Mutations in a minibinder against rat CEACAM3

The target was the Ig-like V-type domain of the cell adhesion molecule CEACAM3 from Rattus norvegicus. Its sequence was: QVSIESLPPQVVEGENVLLHVDNLPENLIAFVWYKGLTNMSLGVALYSLTYNVTVTGPVHSGRETLYSNGSLWIQNVTQKDTGFYTLRTISNHGEIVSNTSLHLHVYF

The site combined hydrophobic strand residues of the target, including Ile29, Leu46, Val55 and Ile90, with loop residues such as Tyr51, Gly57, Pro58 and Asn92. All structures and binding outcomes described here were computed from models of the complex, and none was measured.

The starting design was a 74-residue minibinder with this sequence: QPHAPVVRFEKDGILAKFLVLPNGIAYVHAKDPKKGLAKWDLVDVKESEEDTYEDYLERARKVALEYIEELKNQ

This is the structural model for those sequences.
Amino acid sequence: QVSIESLPPQVVEGENVLLHVDNLPENLIAFVWYKGLTNMSLGVALYSLTYNVTVTGPVHSGRETLYSNGSLWIQNVTQKDTGFYTLRTISNHGEIVSNTSLHLHVYF
Amino acid sequence: QPHAPVVRFEKDGILAKFLVLPNGIAYVHAKDPKKGLAKWDLVDVKESEEDTYEDYLERARKVALEYIEELKNQ
């Protein structure tokens, strides 16, 4: 089961945070990070495992780096970064395998 | 190595890009930098088992053009 944790567990404005992913499923073709729980139009980035490339989404701020293990690095966080982040994984057959969320709270 | 798989183009001042995966799932994105509007989605452009990758690319491009028209009308 996919799990996500913030590192550090409590991040202060101006710091960097890793949304660290464990137990990423095998046999994926891609994974996508969204900002929010349900609004798929708020895509941050997609990683293609086939091509080993990242494609940025509409809400990518330029401060995010998506790693091949699914983890998302966010630099220089602000209060606008507080909220839910969702990782969606897509199988080689095009099916959604997992949809896992974490609430990131940025402290002053 | 082949050309980069991400296709990028501009029409009417709107920036578009798309990436087609081998299984027919396409990432399609358009952004109007002047209005600050954007649209993107994951779109299944596979219609039959006989489709080629070029068929997927053509359909993804059409979706990107649709997004451009939508952003122009906002």
């Amino acid at each position: 089961q996919v799990s996500i944790e913030s590192l550090p567990p409590q991040v202060v404005e101006g710091e960097n945070v890793l949304l660290h992913v464990d137990n990423l499923p095998e046999n994926l073709i891609a994974f996508v990070w969204y900002k929010g729980l349900t609004n798929m139009s708020l895509g941050v980035a997609l990683y293609s495992l086939t091509y080993n490339v990242t494609v940025t989404g509409p809400v990518h701020s330029g401060r995010e780096t998506l790693y091949s293990n699914g983890s998302l690095w966010i630099q220089n966080v602000t209060q606008k970064d507080t909220g839910f982040y969702t990782l969606r994984t897509i199988s080689n057959h095009g099916e959604i395998v997992s949809n896992t969320s974490l609430h990131l709270h940025v402290y002053f | 190595q082949p050309h980069a798989p991400v296709v990028r183009f501009e029409k009417d001042g709107i920036l578009a890009k798309f990436l087609v995966l081998p299984n027919g799932i396409a990432y399609v994105h358009a952004k109007d930098p002047k209005k600050g509007l954007a649209k993107w989605d994951l779109v299944d452009v596979k219609e039959s088992e006989e489709d080629t990758y070029e068929d997927y690319l053509e359909r993804a491009r059409k979706v990107a053009l649709e997004y451009i028209e939508e952003l122009k009308n906002q």

This design had no reliably modelled position on the target. It served as the initial running best, and each mutant was made from the running best of the time and compared with it.

The first mutation, p.Val6Ile in a binder loop, was predicted to be harmful. It lengthened a branched hydrophobic side chain by one carbon. Neither version could be placed reliably on the target, so no contact explained the result, and the starting design was kept.

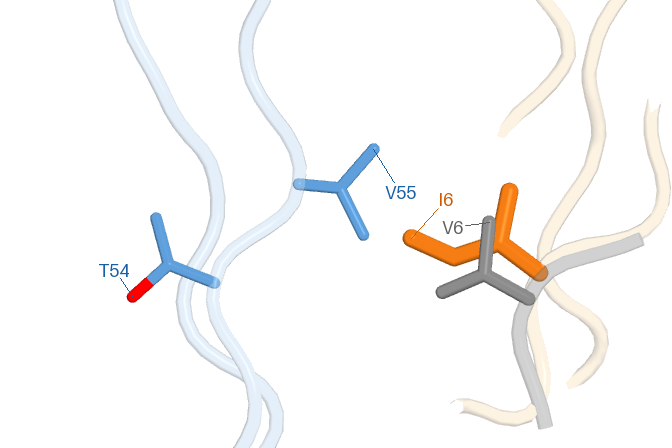
Binder mutation p.Val6Ile, with the old side chain in gray, the new one in orange and target Thr54 and Val55 in blue. Throughout, dashed lines are the polar contacts of just the one model drawn; the text counts only contacts that most of the models share.

With p.Lys17His, in the binder's second strand, predicted affinity decreased. A long, flexible, positively charged side chain became a shorter and mostly neutral ring. The binding geometry remained uncertain, leaving open whether reach or charge mattered, and Lys17 stayed.

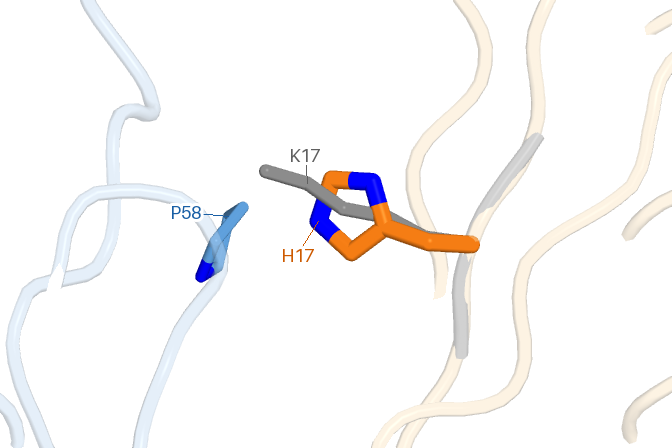
Binder mutation p.Lys17His near target Pro58, with the old binder overlaid on the new pose.

In the binder's third strand, p.Ile25Thr was predicted to be harmful and was dropped. Threonine kept the branching that suits a strand but was smaller and more polar. Without a dependable complex, the loss could not be traced to any target residue.

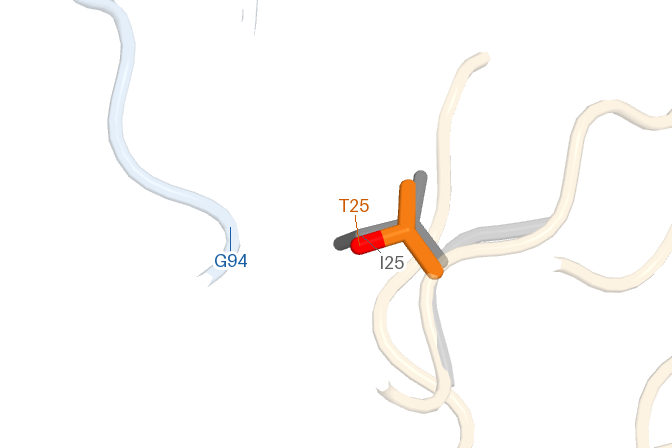
Binder mutation p.Ile25Thr beside target Gly94.

Predicted affinity decreased with p.Lys17Tyr. Like histidine, tyrosine put a ring in place of the binder's flexible lysine. The two results together suggested a preference for lysine's charge or flexibility, although neither mutant offered trustworthy contacts to support that inference.

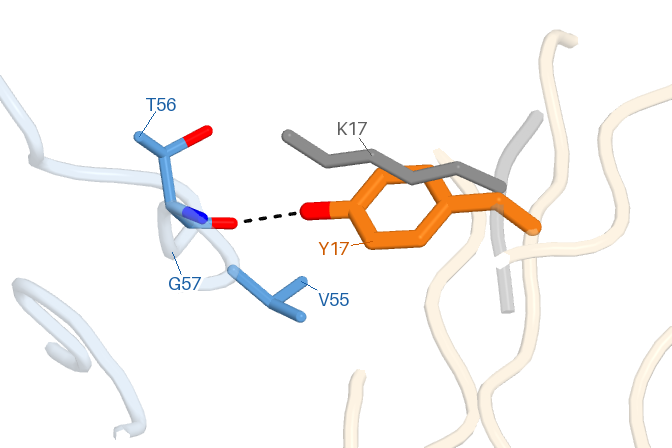
Binder mutation p.Lys17Tyr with target Val55, Thr56 and Gly57.

The mutation p.Pro22Tyr, in the loop between the binder's second and third strands, was predicted to be harmful. It exchanged a compact residue that restrains the backbone for a large aromatic one. The binder's placement was still unresolved, and Pro22 was retained.

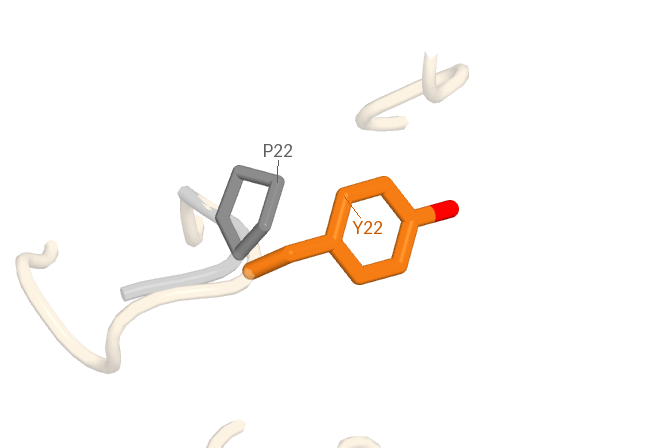
Binder mutation p.Pro22Tyr, with the old binder overlaid on the new pose and no target residue near enough to draw.

In the loop near the binder's amino terminus, p.Pro5Met decreased predicted affinity. Methionine preserved the nonpolar character but allowed both backbone and side chain more freedom. No well-defined interface emerged to account for the result, and the mutation was not kept.

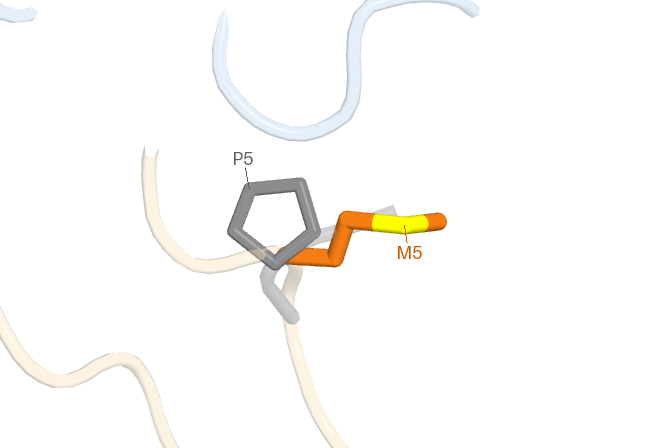
Binder mutation p.Pro5Met, with the old binder superimposed on the new pose and no target residue within drawing range.

The pair p.Pro22Trp and p.Tyr27Ile was predicted to be harmful. One mutation added a bulky ring to a binder loop, while the other replaced a ring on the third strand with a smaller aliphatic group. The complex remained uncertain, and this mutant alone could not separate their effects. The pair was discarded.

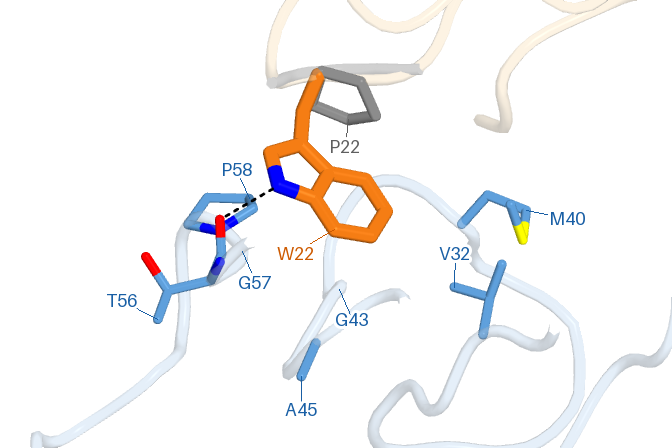
Binder mutation p.Pro22Trp among target residues including Val32, Met40, Ala45 and Pro58, with the old binder overlaid on the new pose.

Predicted affinity decreased with p.Pro5Leu. Leucine, like methionine before it, was hydrophobic but lacked proline's backbone constraint. A loss of stiffness in this binder loop could have explained both results, though there were no reliable contacts against which to check the idea.

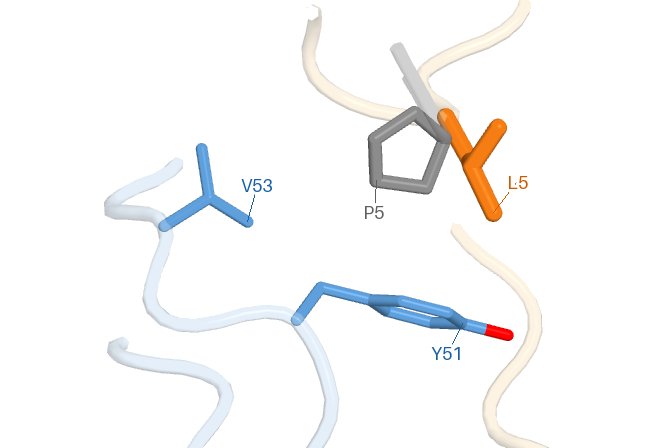
Binder mutation p.Pro5Leu with target Tyr51 and Val53.

The next mutation, p.Pro22Gln, was predicted to be harmful. A flexible polar amide thus fared poorly in the same binder loop as the aromatic rings. Removal of proline was the common feature and a plausible cause, but the mutant's position on the target was too uncertain to say more.

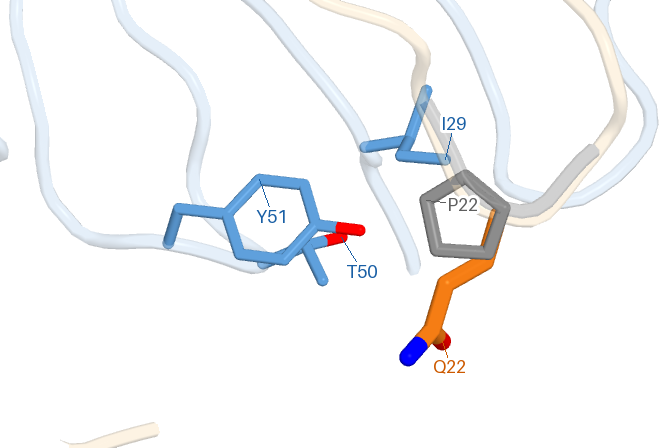
Binder mutation p.Pro22Gln with target Ile29, Thr50 and Tyr51.

On the binder's fourth strand, p.Leu42Ile decreased predicted affinity. The side chain kept its size and hydrophobicity, and only its branch point moved closer to the backbone. The models gave no firm structural explanation, and Leu42 stayed.

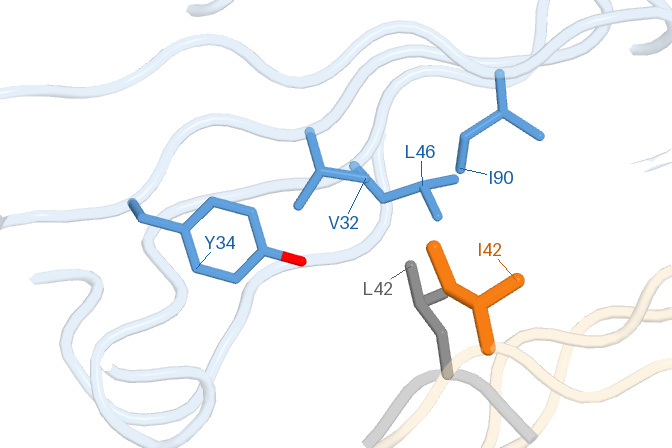
Binder mutation p.Leu42Ile with target Val32, Tyr34, Leu46 and Ile90.

At the same binder position, p.Leu42Phe was predicted to be harmful. A larger, flatter hydrophobic group did not settle the binder onto the target either. Taken with the isoleucine result, this hinted that leucine's shape mattered beyond its hydrophobicity.

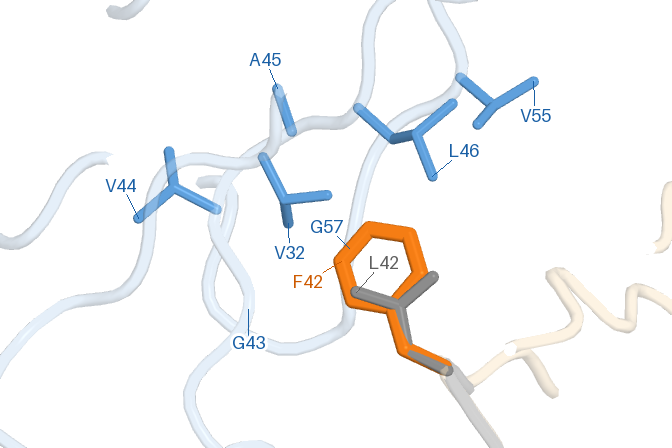
Binder mutation p.Leu42Phe among target residues including Val32, Ala45, Leu46 and Val55, with the old binder overlaid on the new pose.

When p.Pro5Trp and p.His29Phe were made together, predicted affinity decreased. They placed hydrophobic aromatic groups in the binder's amino-terminal loop and third strand, yet no dependable binding geometry appeared. Neither could be blamed individually, and the starting design remained the running best.

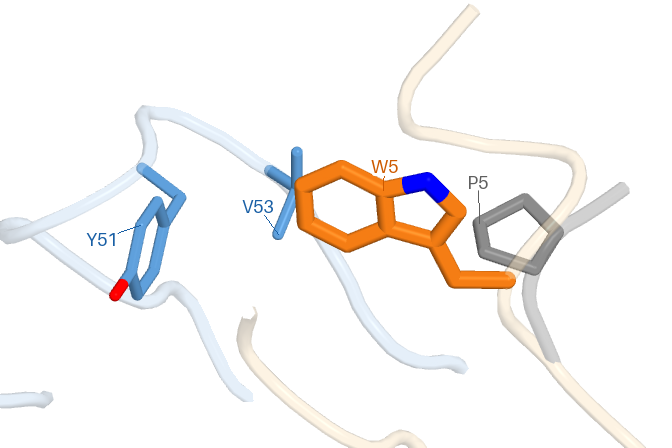
Binder mutation p.Pro5Trp with target Tyr51 and Val53, with the old binder superimposed on the new pose.

On its own, p.Tyr27Ile was predicted to be helpful. The binder now took up a defined position, with Ile27 on its third strand resting against target Leu46 and Val55. A compact, strand-favoring aliphatic residue probably fitted this hydrophobic patch better than tyrosine's long ring and polar hydroxyl. The result also implicated p.Pro22Trp in the earlier loss, when the two had been combined. This mutant became the running best.

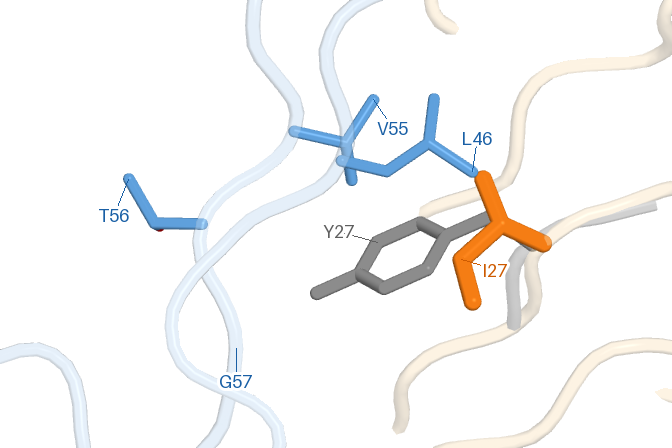
Binder mutation p.Tyr27Ile with target Leu46, Val55, Thr56 and Gly57.

With p.Val6Ile and p.Lys31Arg added together, predicted affinity increased greatly. In the binder loop, Val6 had only grazed target Val55, whereas Ile6 sat firmly against it. Binder position 31, on the third strand, kept its positive charge and made no persistent target contact as either lysine or arginine.

Fuller hydrophobic packing around target Val55 was a plausible explanation, but neither mutation was tested alone on this background, so the gain belonged to the pair. Indeed, p.Val6Ile had been predicted to be harmful in the starting design, and any benefit from it apparently depended on binder Ile27, Arg31 or both. The two mutations joined p.Tyr27Ile in the running best.

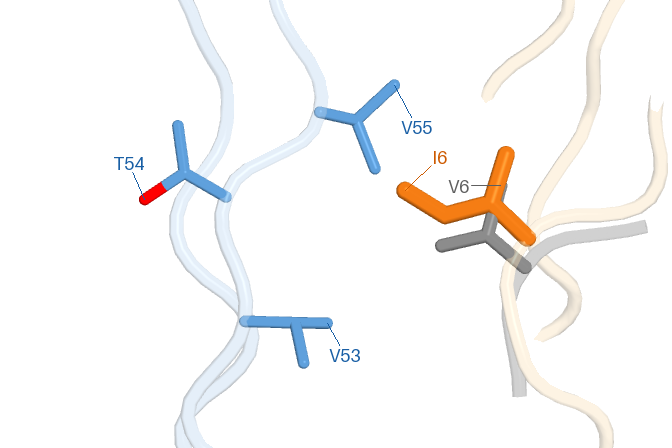
Binder mutation p.Val6Ile with target Val53, Thr54 and Val55.

On the binder's third strand, p.His29Trp was predicted to be very harmful. His29 had lain against target Gly57 and Pro58, and tryptophan touched the same residues, so the contacts alone did not explain the large loss. The glycine and proline may have presented a shallow surface with too little room for a rigid double ring. The running best was unchanged.

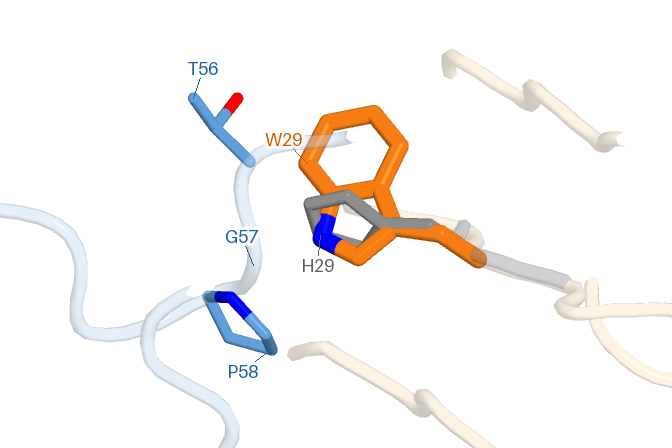
Binder mutation p.His29Trp with target Thr56, Gly57 and Pro58.

Predicted affinity decreased sharply with p.Leu42Tyr. Leu42, on the binder's fourth strand, had made a hydrophobic contact with target Ile90, but with tyrosine the binder could no longer be placed reliably at all. The longer ring and its hydroxyl probably suited that aliphatic partner poorly. A need for leucine's particular shape would also have fitted the earlier isoleucine and phenylalanine results, and Leu42 was kept.

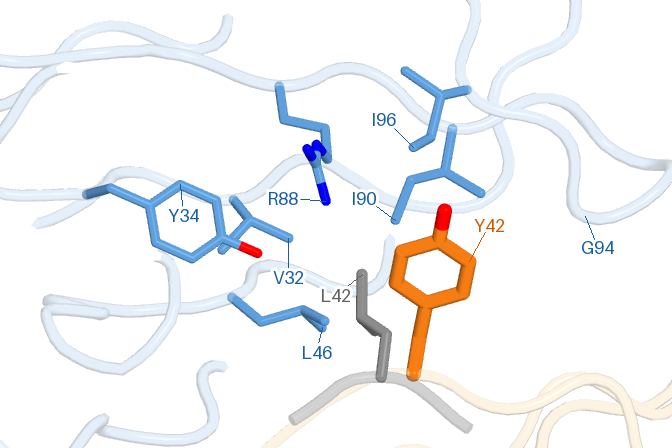
Binder mutation p.Leu42Tyr among target residues including Val32, Tyr34, Leu46, Arg88 and Ile90.

The mutation p.His29Met increased predicted affinity. Binder Met29 met target Gly57 and Pro58 just as histidine had, so the difference was not one of contact partners. A slim, flexible, nonpolar chain may have followed the glycine backbone and proline ring more closely than either polar histidine or bulky tryptophan. That reading was also compatible with the earlier mutant containing p.His29Phe, although it had carried a second mutation. Met29 was carried forward in the running best.

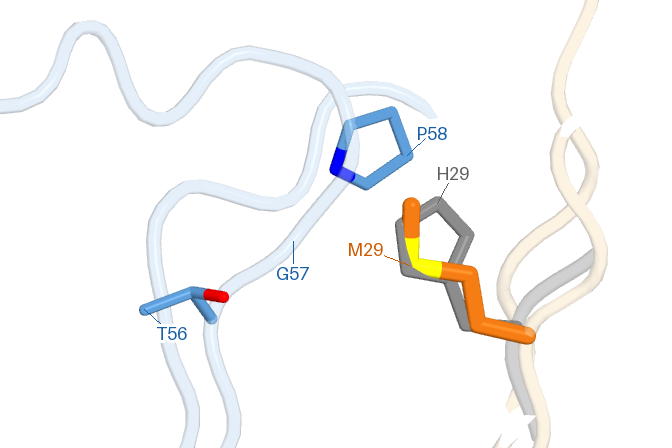
Binder mutation p.His29Met with target Thr56, Gly57 and Pro58.

Together, p.Leu19Met and p.Asn23Leu were predicted to be strongly harmful. On the binder's second strand, Leu19 had contacted target Tyr51 and Val55. Methionine kept Val55 but exchanged Tyr51 for target Ser48 and Val53. In the following binder loop, Asn23 had leaned on target Ile29 and formed a hydrogen bond to the backbone of target Asn92. Leucine, whose side chain could not form that bond, lay against target Asn92 and His93 instead.

The effects spread to neighboring residues. Binder Val20 lost its backbone hydrogen bond to target Tyr51, binder Leu21 parted from target Ile29, and binder Pro22 lost contact with target Tyr51. New contacts from binder Trp40 and Leu42 to target Met40 evidently did not compensate. The pair seemed to have loosened the fit of this whole segment, though the share due to each mutation was unknown. Neither was kept.

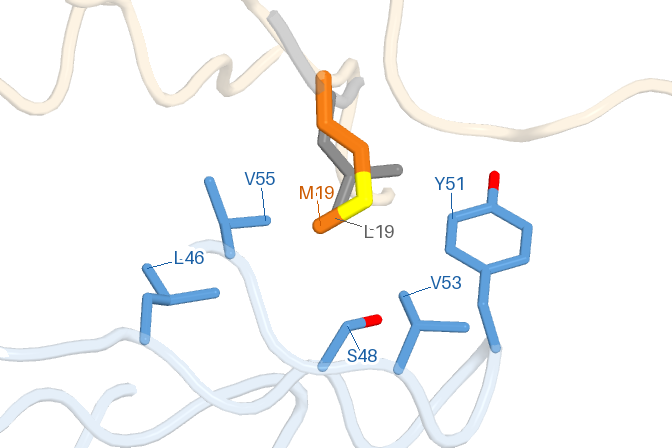
Binder mutation p.Leu19Met with target Leu46, Ser48, Tyr51, Val53 and Val55.

The best design overall carried p.Val6Ile, p.Tyr27Ile, p.His29Met and p.Lys31Arg. Its predicted affinity was far higher than that of the starting design, and its modelled interface was well defined. Its sequence was: QPHAPIVRFEKDGILAKFLVLPNGIAIVMARDPKKGLAKWDLVDVKESEEDTYEDYLERARKVALEYIEELKNQ

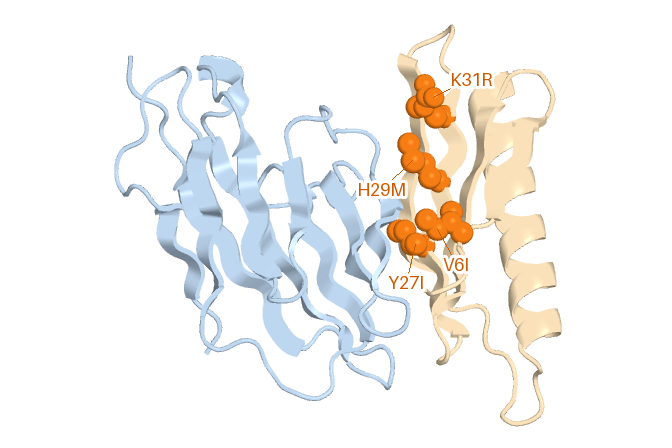
The whole final complex, with the target in pale blue, the binder in pale orange and the side chains that differ from the start as orange spheres.

Against this target, the predictions favored a hydrophobic sheet face fitted around target Leu46, Val55, Gly57 and Pro58. They preferred compact, aliphatic isoleucine at binder position 27 and flexible, nonpolar methionine at 29. Binder Ile6 added packing on target Val55, though its predicted benefit was seen only together with Arg31. Binder Trp40 spread its broad ring from target Gly43, Ala45 and Leu46 across to the stretch from Val55 to Pro58, and small binder Ala38 also touched Pro58. Neither of those two binder positions was varied.

Around that center, the predictions favored keeping binder Leu42 against target Ile90, binder Ile25 against target Gly94, and binder Lys17 lying along target Val55 while hydrogen bonding to Thr56. Target Tyr51 was held by binder Pro5, Leu19 and Pro22 and by the backbone of Val20. Target Ile29 was covered by binder Leu21, Pro22 and Asn23, with the asparagine supplying a polar link to the backbone of target Asn92.

The predictions argued most clearly against tryptophan at binder position 29, tyrosine at 42, and the joint replacement of Leu19 and Asn23 with methionine and leucine. They also disfavored the replacements tried for binder Pro5, Lys17, Pro22 and Ile25, although that evidence came from designs with uncertain placement. Overall, they favored moderately sized aliphatic side chains over added aromatic bulk, with the loop prolines and existing hydrogen bonds left intact.